The target is a PilZ domain-containing protein from Geobacteraceae.

Target sequence: MHGKKRSDQRFTLLSKGRMDINGAHYNCLVDNISTIGALIEVTASEQKHISVGETGILNTVLLSPVKFLCKVVRINLNQVGLQFVGN

Starting antibody Fv (chains H: and L:, each numbered sequentially; target residues carry no prefix): VH: DVQLKQSGPGLVQPSQSLSITCTVSGFSLTDDDIHWVRQSPGKGLEWLGVIYSSGNIKYNAAFISRLTISKDNSKSQVFFKMNSLQANDTGIYYCGRYDPKNDDMYWGQGTSVTVSS VL: DIQMTQTTSSLSASLGDRVTISCRASQDIYIFLNWYQQKPDGTVKLLIYYANKLASGVPSRFSGSGSGTDYSLTISNLEQEDIATYFCQQFLKNPYTFGGGTKLEIK

Here is the predicted structure of the unmutated complex.
Amino acid sequence: MHGKKRSDQRFTLLSKGRMDINGAHYNCLVDNISTIGALIEVTASEQKHISVGETGILNTVLLSPVKFLCKVVRINLNQVGLQFVGN
Amino acid sequence: DVQLKQSGPGLVQPSQSLSITCTVSGFSLTDDDIHWVRQSPGKGLEWLGVIYSSGNIKYNAAFISRLTISKDNSKSQVFFKMNSLQANDTGIYYCGRYDPKNDDMYWGQGTSVTVSS
Amino acid sequence: DIQMTQTTSSLSASLGDRVTISCRASQDIYIFLNWYQQKPDGTVKLLIYYANKLASGVPSRFSGSGSGTDYSLTISNLEQEDIATYFCQQFLKNPYTFGGGTKLEIK
């Protein structure tokens, strides 16, 4: 199958993160990340409080602690798709 | 062609309820979010709440005790009901469509509401 | 709640001028800020989203800047149709509060 474009390649990360939406903090697993977005996992109970269209901040550690300003663009079970919206 | 058409009475007596229907076309309520905002002479623009494409609802806490937002996706209608109106609730009430895919926002024409005895 | 402050409530300028309208948040809102134009007839239009991105169909003479707590909207080459009231809105945290507005008049 011909998959992703090279500039949009996803990296499997499987690292701890925190997603901040609307003043609430959600511990999450960052499944993968690219230059334009990330896929995270949250608990089912937390997923109920997250909606497509909400904005937030993904905090995680790559080489150092980083913040990603993002918008929720997809929700499927415990997986939340994020689009990066800043620089 | 995106349109949001608002219906509802313009004059409301104190302590009564306001009901506004926002009828949409050119997009699906299963894809886009509907926000509610009012504008009053004393308080300017105030965000009241949102119903997301999923059906999840968020309210401004100042209105949550007397405001109900709901929708019927198949009829392309969003319903706004606010109870116990007082004089300081006089203003223009807007529904607005937010398209999260394209970051596009489009407002209805507004419903002018006067609360008087 | 995040308070949004537009200290200039009214501004008067000439056609062709460059004007800047300021907005301050009571806490860091990063870039989660919209600018709206409200025409005298009451119609409201999104101008700028994420602090500096131009909304569809908006003339390029409009631009936004800022981050953190301080934001501005700039209108270059002011035109007659720009007579309006301009509002900022944060959308980081519910309730998504607005500034008090800046009414622009053209001499």
């Amino acid at each position: 199958m011909h998959g992703k474009k090279r500039s949009d390649q996803r990296f499997t990360l499987l690292s701890k993160g925190r997603m901040d939406i609307n003043g609430a903090h959600y511990n999450c697993l960052v499944d993968n990340i690219s230059t334009i977005g990330a896929l995270i996992e949250v608990t089912a109970s937390e997923q109920k409080h997250i909606s497509v269209g909400e904005t937030g901040i993904l905090n995680t550690v790559l080489l150092s602690p980083v913040k990603f300003l993002c918008k929720v663009v997809r929700i499927n079970l415990n997986q939340v798709g994020l689009q990066f919206v800043g620089n | 062609d995106v349109q949001l058409k608002q219906s509802g009475p313009g004059l409301v007596q104190p302590s009564q309820s306001l009901s506004i229907t926002c009828t949409v076309s050119g997009f699906s309520l299963t894809d886009d979010d509907i926000h509610w905002v009012r504008q009053s002479p004393g308080k300017g623009l105030e965000w009241l709440g949102v119903i997301y494409s999923s059906g999840n609802i968020k309210y401004n806490a100042a209105f949550i005790s007397r405001l109900t937002i709901s929708k019927d996706n198949s009829k392309s209608q969003v319903f706004f009901k606010m109870n116990s109106l007082q004089a300081n609730d006089t203003g223009i009430y807007y529904c607005g469509r937010y398209d999260p895919k394209n970051d596009d926002m489009y407002w209805g024409q507004g419903t002018s509401v006067t609360v008087s005895s | 709640d995040i308070q949004m402050t537009q200290t200039t409530s009214s501004l008067s300028a000439s056609l062709g001028d460059r004007v800047t309208i300021s907005c301050r948040a009571s806490q860091d809102i990063y870039i989660f800020l919209n600018w709206y134009q409200q025409k005298p007839d009451g119609t409201v239009k999104l101008l700028i989203y994420y602090a500096n991105k131009l909304a569809s169909g908006v003339p390029s003479r409009f631009s936004g800047s800022g981050s953190g707590t301080d934001y501005s909207l700039t209108i270059s080459n002011l035109e007659q149709e720009d007579i309006a009231t301009y509002f900022c809105q944060q959308f980081l945290k519910n309730p998504y509060t607005f500034g008090g507005g800046t009414k622009l008049e053209i001499k």

Every structure and binding outcome here is computed, not measured.

Problem: What does the CDR-H2 mutation H:S54N do to the starting design?

Solution: Predicted binding is improved, and this variant becomes the working design. Serine only grazes S51, and asparagine grazes both I50 and S51. Elsewhere, H:Y98 comes to rest against G53. The gain may be indirect, since the asparagine itself makes so little contact.

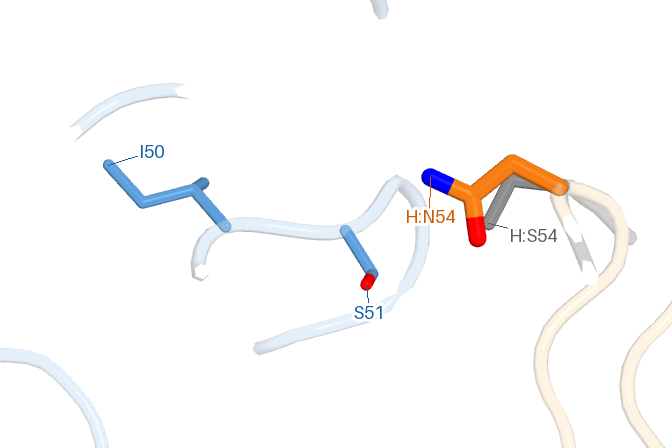
H:S54N beside I50 and S51, with the old side chain gray, the new one orange and target residues blue. Each close-up shows one of several predicted models, with close polar atoms joined by dashes; the description keeps to bonds found in a majority of the models.

Problem: How does H:D103E+L:F32Q, in CDR-H3 and CDR-L1, fare?

Solution: It is predicted to bind far more weakly, and no reliable complex emerges. H:D103 forms a salt bridge with K71, while L:F32 lies against T55, L69 and V85. A longer acid might misalign the bridge, and a polar amide probably suits that largely hydrophobic patch poorly, but the two effects cannot be separated.

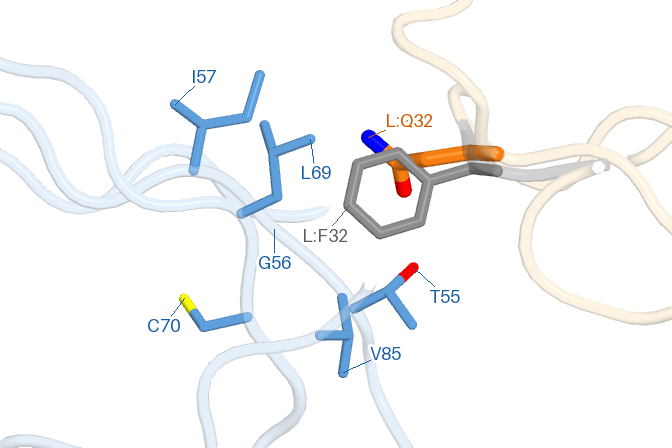
L:F32Q laid onto the earlier pose, near T55, L69 and V85.

Problem: What happens with L:Y30W in CDR-L1?

Solution: Predicted binding is reduced. Tyrosine rests on I57 and L69, and tryptophan keeps both while also reaching K67. The contacts do not explain the loss, though they show that touching more of the target need not help.

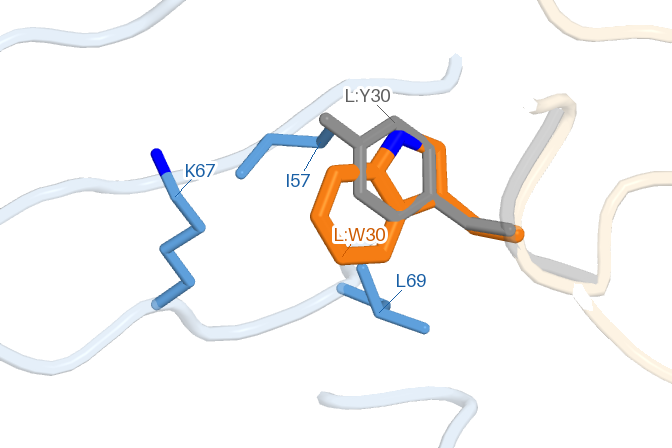
L:Y30W with I57, K67 and L69.

Problem: What is the effect of H:P100Y in CDR-H3?

Solution: The variant is predicted to bind more weakly. Proline sits against V52 and G53, and its backbone hydrogen-bonds to K71. Tyrosine preserves all this and adds V73. Proline's ring restricts the backbone, so its value may lie in holding the loop in shape.

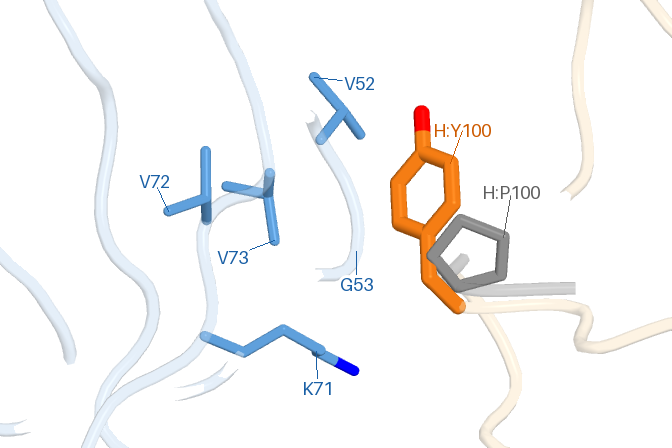
H:P100Y with V52, G53, K71 and V73.

Problem: How does L:F91D in CDR-L3 compare with the working design?

Solution: Predicted binding is greatly reduced, and the binder cannot be placed with confidence. Phenylalanine leans on T55 and hydrogen-bonds to it through the backbone. Aspartate could in principle make the same bond, so the likelier trouble is a charge where a nonpolar ring used to be.

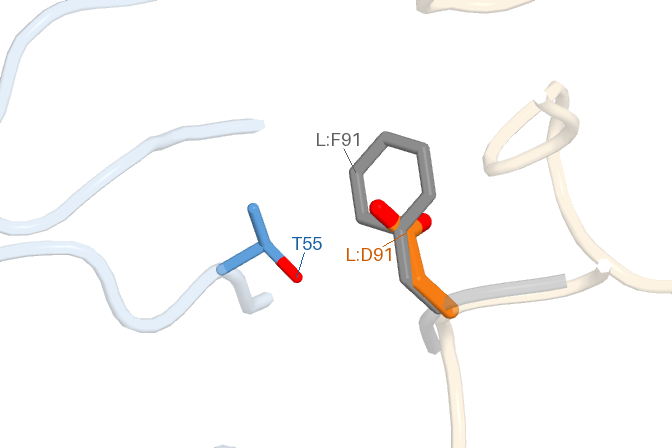
L:F91D laid onto the earlier pose, beside T55.

Problem: What comes of H:Y52I+H:P100L, in CDR-H2 and CDR-H3?

Solution: Together they reduce predicted binding. H:Y52 lies against S51 and E54, whereas isoleucine just brushes S51 and V52. Leucine keeps the proline's V52 contact and backbone bond to K71, but trades G53 for packing against K71 and V73.

H:N56 loses its hydrogen bonds to S51 and the K48 backbone, and H:K58 its bond to the H49 backbone. A new bond from H:Y98 to K71 and a contact between L:K93 and N22 apparently do not compensate. CDR-H2 seems to loosen, though neither mutation can be singled out.

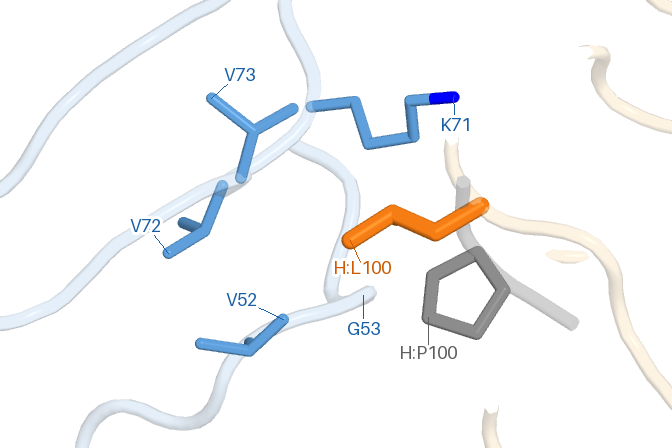
H:P100L with V52, G53, K71 and V73.

Problem: Where does H:N54Y in CDR-H2 lead?

Solution: It is predicted to bind more weakly. Tyrosine settles against V52 in place of asparagine's faint contacts with I50 and S51, and L:K93 reaches N22. However, H:N56 loses its bond to the K48 backbone, H:Y98 leaves G53 and H:P100 leaves V52. The large ring may gain its contact at its neighbors' expense.

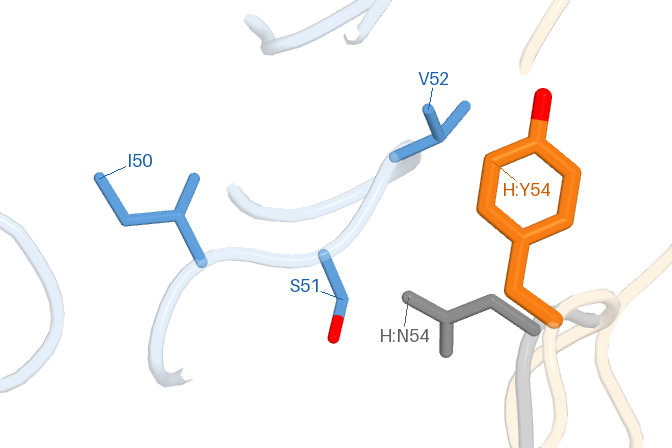
H:N54Y with I50, S51 and V52.

Problem: What does H:P100D do in CDR-H3?

Solution: Predicted binding is sharply reduced, with no dependable pose. An acid near K71 might look attractive, but proline's bond to that lysine comes from the backbone, and its ring lies against V52 and G53. Aspartate probably both relaxes the loop and puts charge on a nonpolar spot.

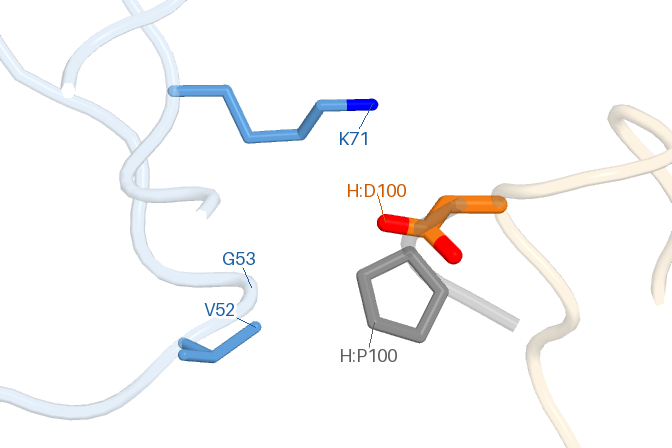
H:P100D laid onto the earlier pose, near V52, G53 and K71.

Problem: How does L:Y50L in CDR-L2 perform?

Solution: The variant is predicted to bind more weakly. Both side chains touch V85, so the contacts offer no explanation. A flat ring may simply fill this space better than a branched chain.

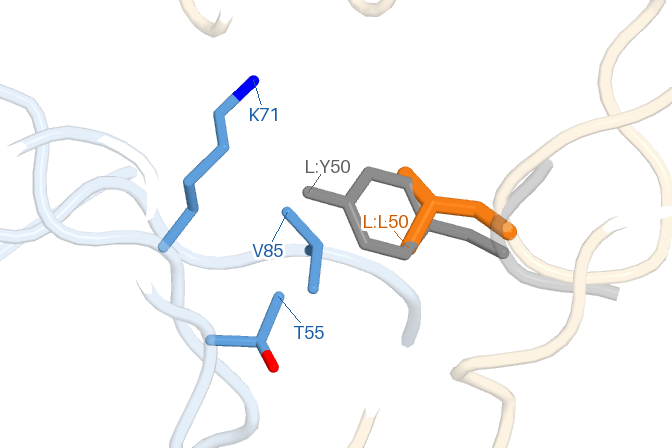
L:Y50L with T55, K71 and V85.

Problem: What follows from L:N94S in CDR-L3?

Solution: Predicted binding is improved, making this the working design. Serine keeps asparagine's backbone hydrogen bond to N22 and adds one through its side chain. L:L92 gains a backbone bond to T55 and L:K93 meets N22, although H:K58 loses its bond to the H49 backbone. The shorter side chain plausibly lets CDR-L3 sit closer to the target.

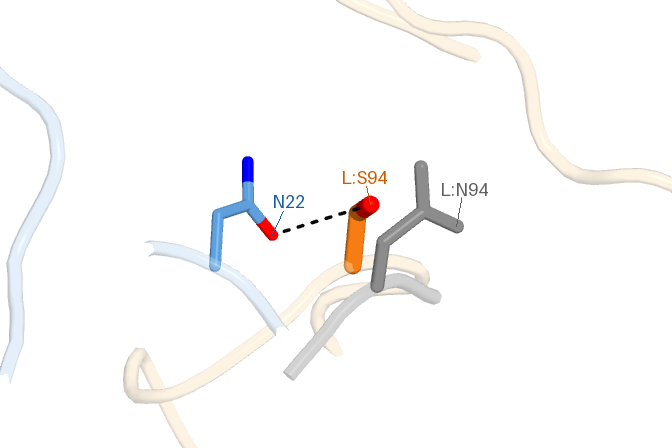
L:N94S beside N22.

Problem: What is the result of H:Y98F+L:Y30R, in CDR-H3 and CDR-L1?

Solution: The pair is predicted to bind much more weakly and yields no trustworthy complex. H:Y98, against G53, loses only its hydroxyl. L:Y30, against I57 and L69, exchanges its ring for a positive charge close to K67. The arginine looks more disruptive, but neither mutation is tested alone.

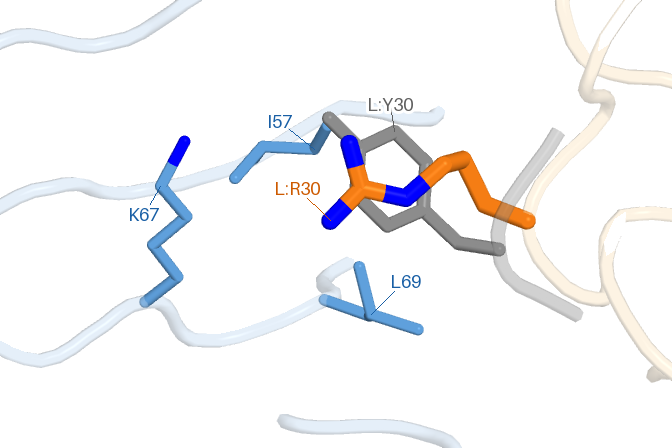
L:Y30R laid onto the earlier pose, near I57, K67 and L69.

Problem: What about H:Y98R in CDR-H3?

Solution: Predicted binding is essentially unchanged, so the working design stays. Arginine replaces tyrosine's packing against G53 with a hydrogen bond to that residue's backbone, and H:K101 gains a backbone bond to K71. Meanwhile, the bonds from L:L92 to T55 and from L:Y96 to N22 disappear. Gains and losses seem to cancel.

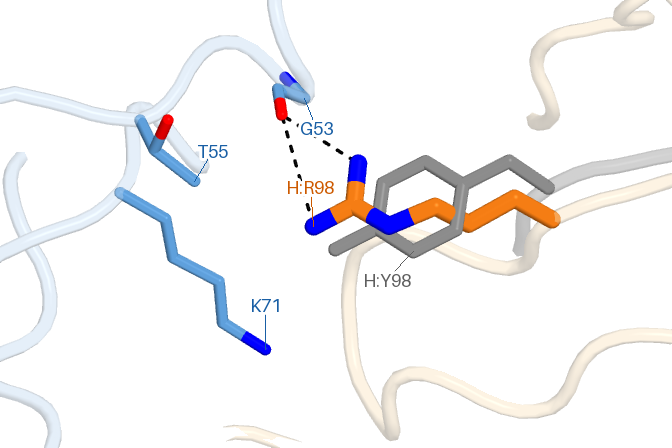
H:Y98R with G53, T55 and K71.

Problem: How does L:Y30W behave now that L:N94S is in place?

Solution: Once again, predicted binding is reduced. Tryptophan adds K67 to tyrosine's contacts with I57 and L69, just as before. The same result in two backgrounds suggests a local preference for tyrosine.

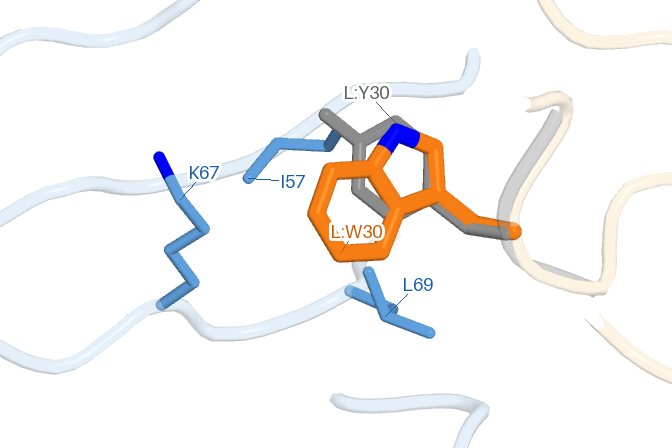
L:Y30W with I57, K67 and L69.

Problem: What does H:D33N+H:Y98Q, in CDR-H1 and CDR-H3, bring?

Solution: It is predicted to bind more tightly and becomes the working design. H:D33 hardly reaches V52 and G53, but asparagine hydrogen-bonds to the V52 backbone. Glutamine turns tyrosine's packing against G53 into a bond with the G53 backbone. H:D103 also nestles against K71, while H:P100 slips off G53.

Amides can donate hydrogen bonds to exposed backbone carbonyls, which a charged aspartate cannot, and this may be why they suit the spot. The credit belongs to the pair.

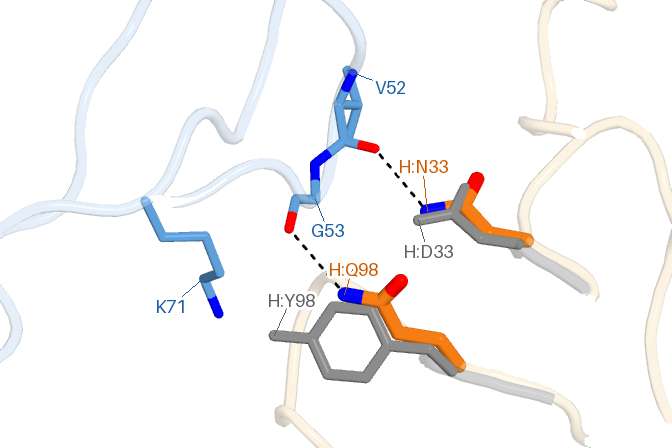
H:D33N+H:Y98Q with V52, G53 and K71.

Problem: What is the effect of H:N102R in CDR-H3?

Solution: Predicted binding stays about the same, and the mutation is not kept. Neither side chain makes lasting contact with the target, so the added charge probably faces solvent.

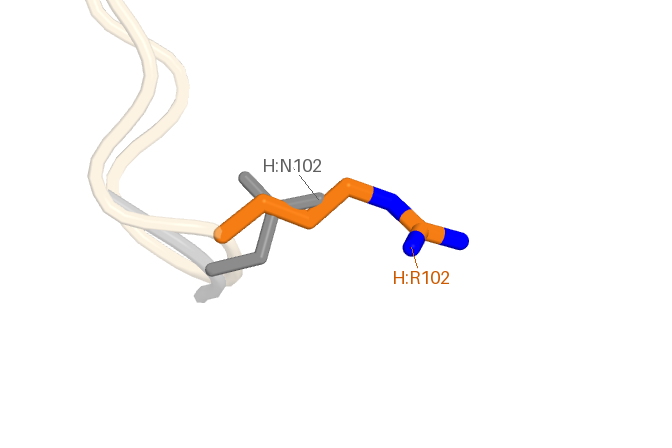
H:N102R, with no target residue near enough to draw.

Problem: How does H:N54H in CDR-H2 fare?

Solution: It leaves predicted binding roughly unchanged, so asparagine stays. Histidine lies against S51 and hydrogen-bonds to it, where asparagine only skims I50 and S51. However, L:Y96 loses its bond to N22, which may offset the gain.

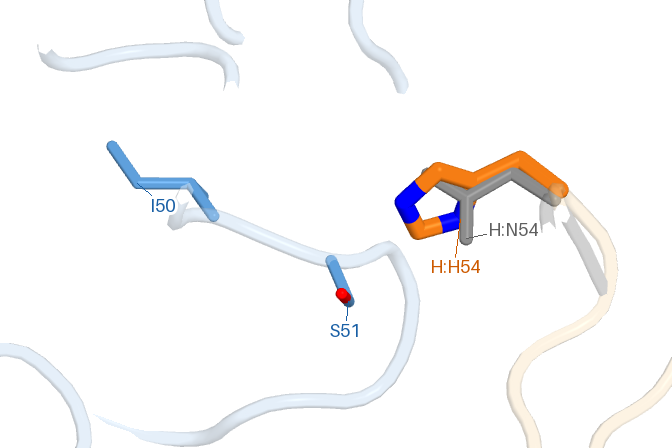
H:N54H with I50 and S51.

Problem: What happens with L:F32T in CDR-L1?

Solution: This variant is predicted to bind more weakly. Of phenylalanine's partners T55, L69 and V85, threonine keeps only L69. L:Y50 picks up contacts with T55 and L69, including a hydrogen bond to T55. Yet L:Y30 loses L69, L:I31 loses V85, and L:F91 loses its backbone bond to T55. The phenylalanine ring appears to organize the whole cluster.

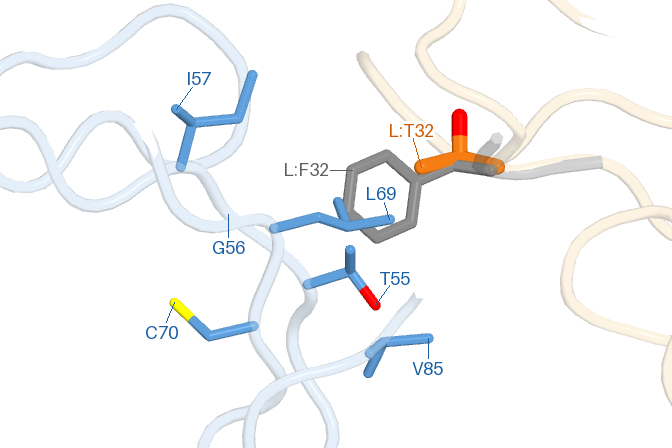
L:F32T with T55, I57, L69 and V85.

The best design overall carries H:D33N+H:S54N+H:Y98Q+L:N94S. It is predicted to bind far more tightly than the starting design, with a confidently modelled interface.

Final sequence: VH: DVQLKQSGPGLVQPSQSLSITCTVSGFSLTDDNIHWVRQSPGKGLEWLGVIYSNGNIKYNAAFISRLTISKDNSKSQVFFKMNSLQANDTGIYYCGRQDPKNDDMYWGQGTSVTVSS VL: DIQMTQTTSSLSASLGDRVTISCRASQDIYIFLNWYQQKPDGTVKLLIYYANKLASGVPSRFSGSGSGTDYSLTISNLEQEDIATYFCQQFLKSPYTFGGGTKLEIK

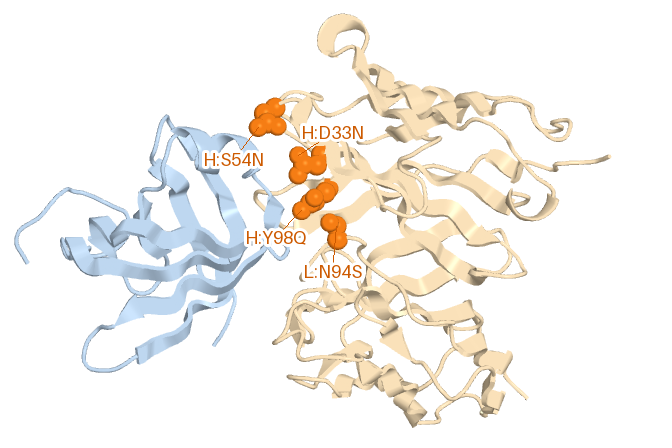
The final complex, with the target pale blue, the binder pale orange and the mutated side chains as orange spheres.

Over the largely hydrophobic patch formed by T55, I57, L69 and V85, the predictions favor aromatic side chains: L:Y30, L:F32, L:Y50 and L:F91, with L:I31 alongside them. Nearby, the loop residue N22 is best served by a small polar side chain, L:S94, supported by L:K93 and L:Y96.

Along the stretch from K48 to E54, the predictions favor hydrogen-bonding partners. H:N33 and H:Q98 meet the backbone of V52 and G53, H:N56 bonds to K48 and S51, and H:Y52 provides packing. Position H:54 does best with a mid-sized polar residue, asparagine or histidine. Proline is preferred at H:100, and the salt bridges from H:K58 to E54 and from H:D103 to K71 persist in the best design.

The predictions argue against aspartate at H:100 or L:91, smaller side chains at L:32 or L:50, and extra bulk such as tryptophan at L:30 or tyrosine at H:54 or H:100. They reward a new contact mainly when the rest of the interface holds together around it.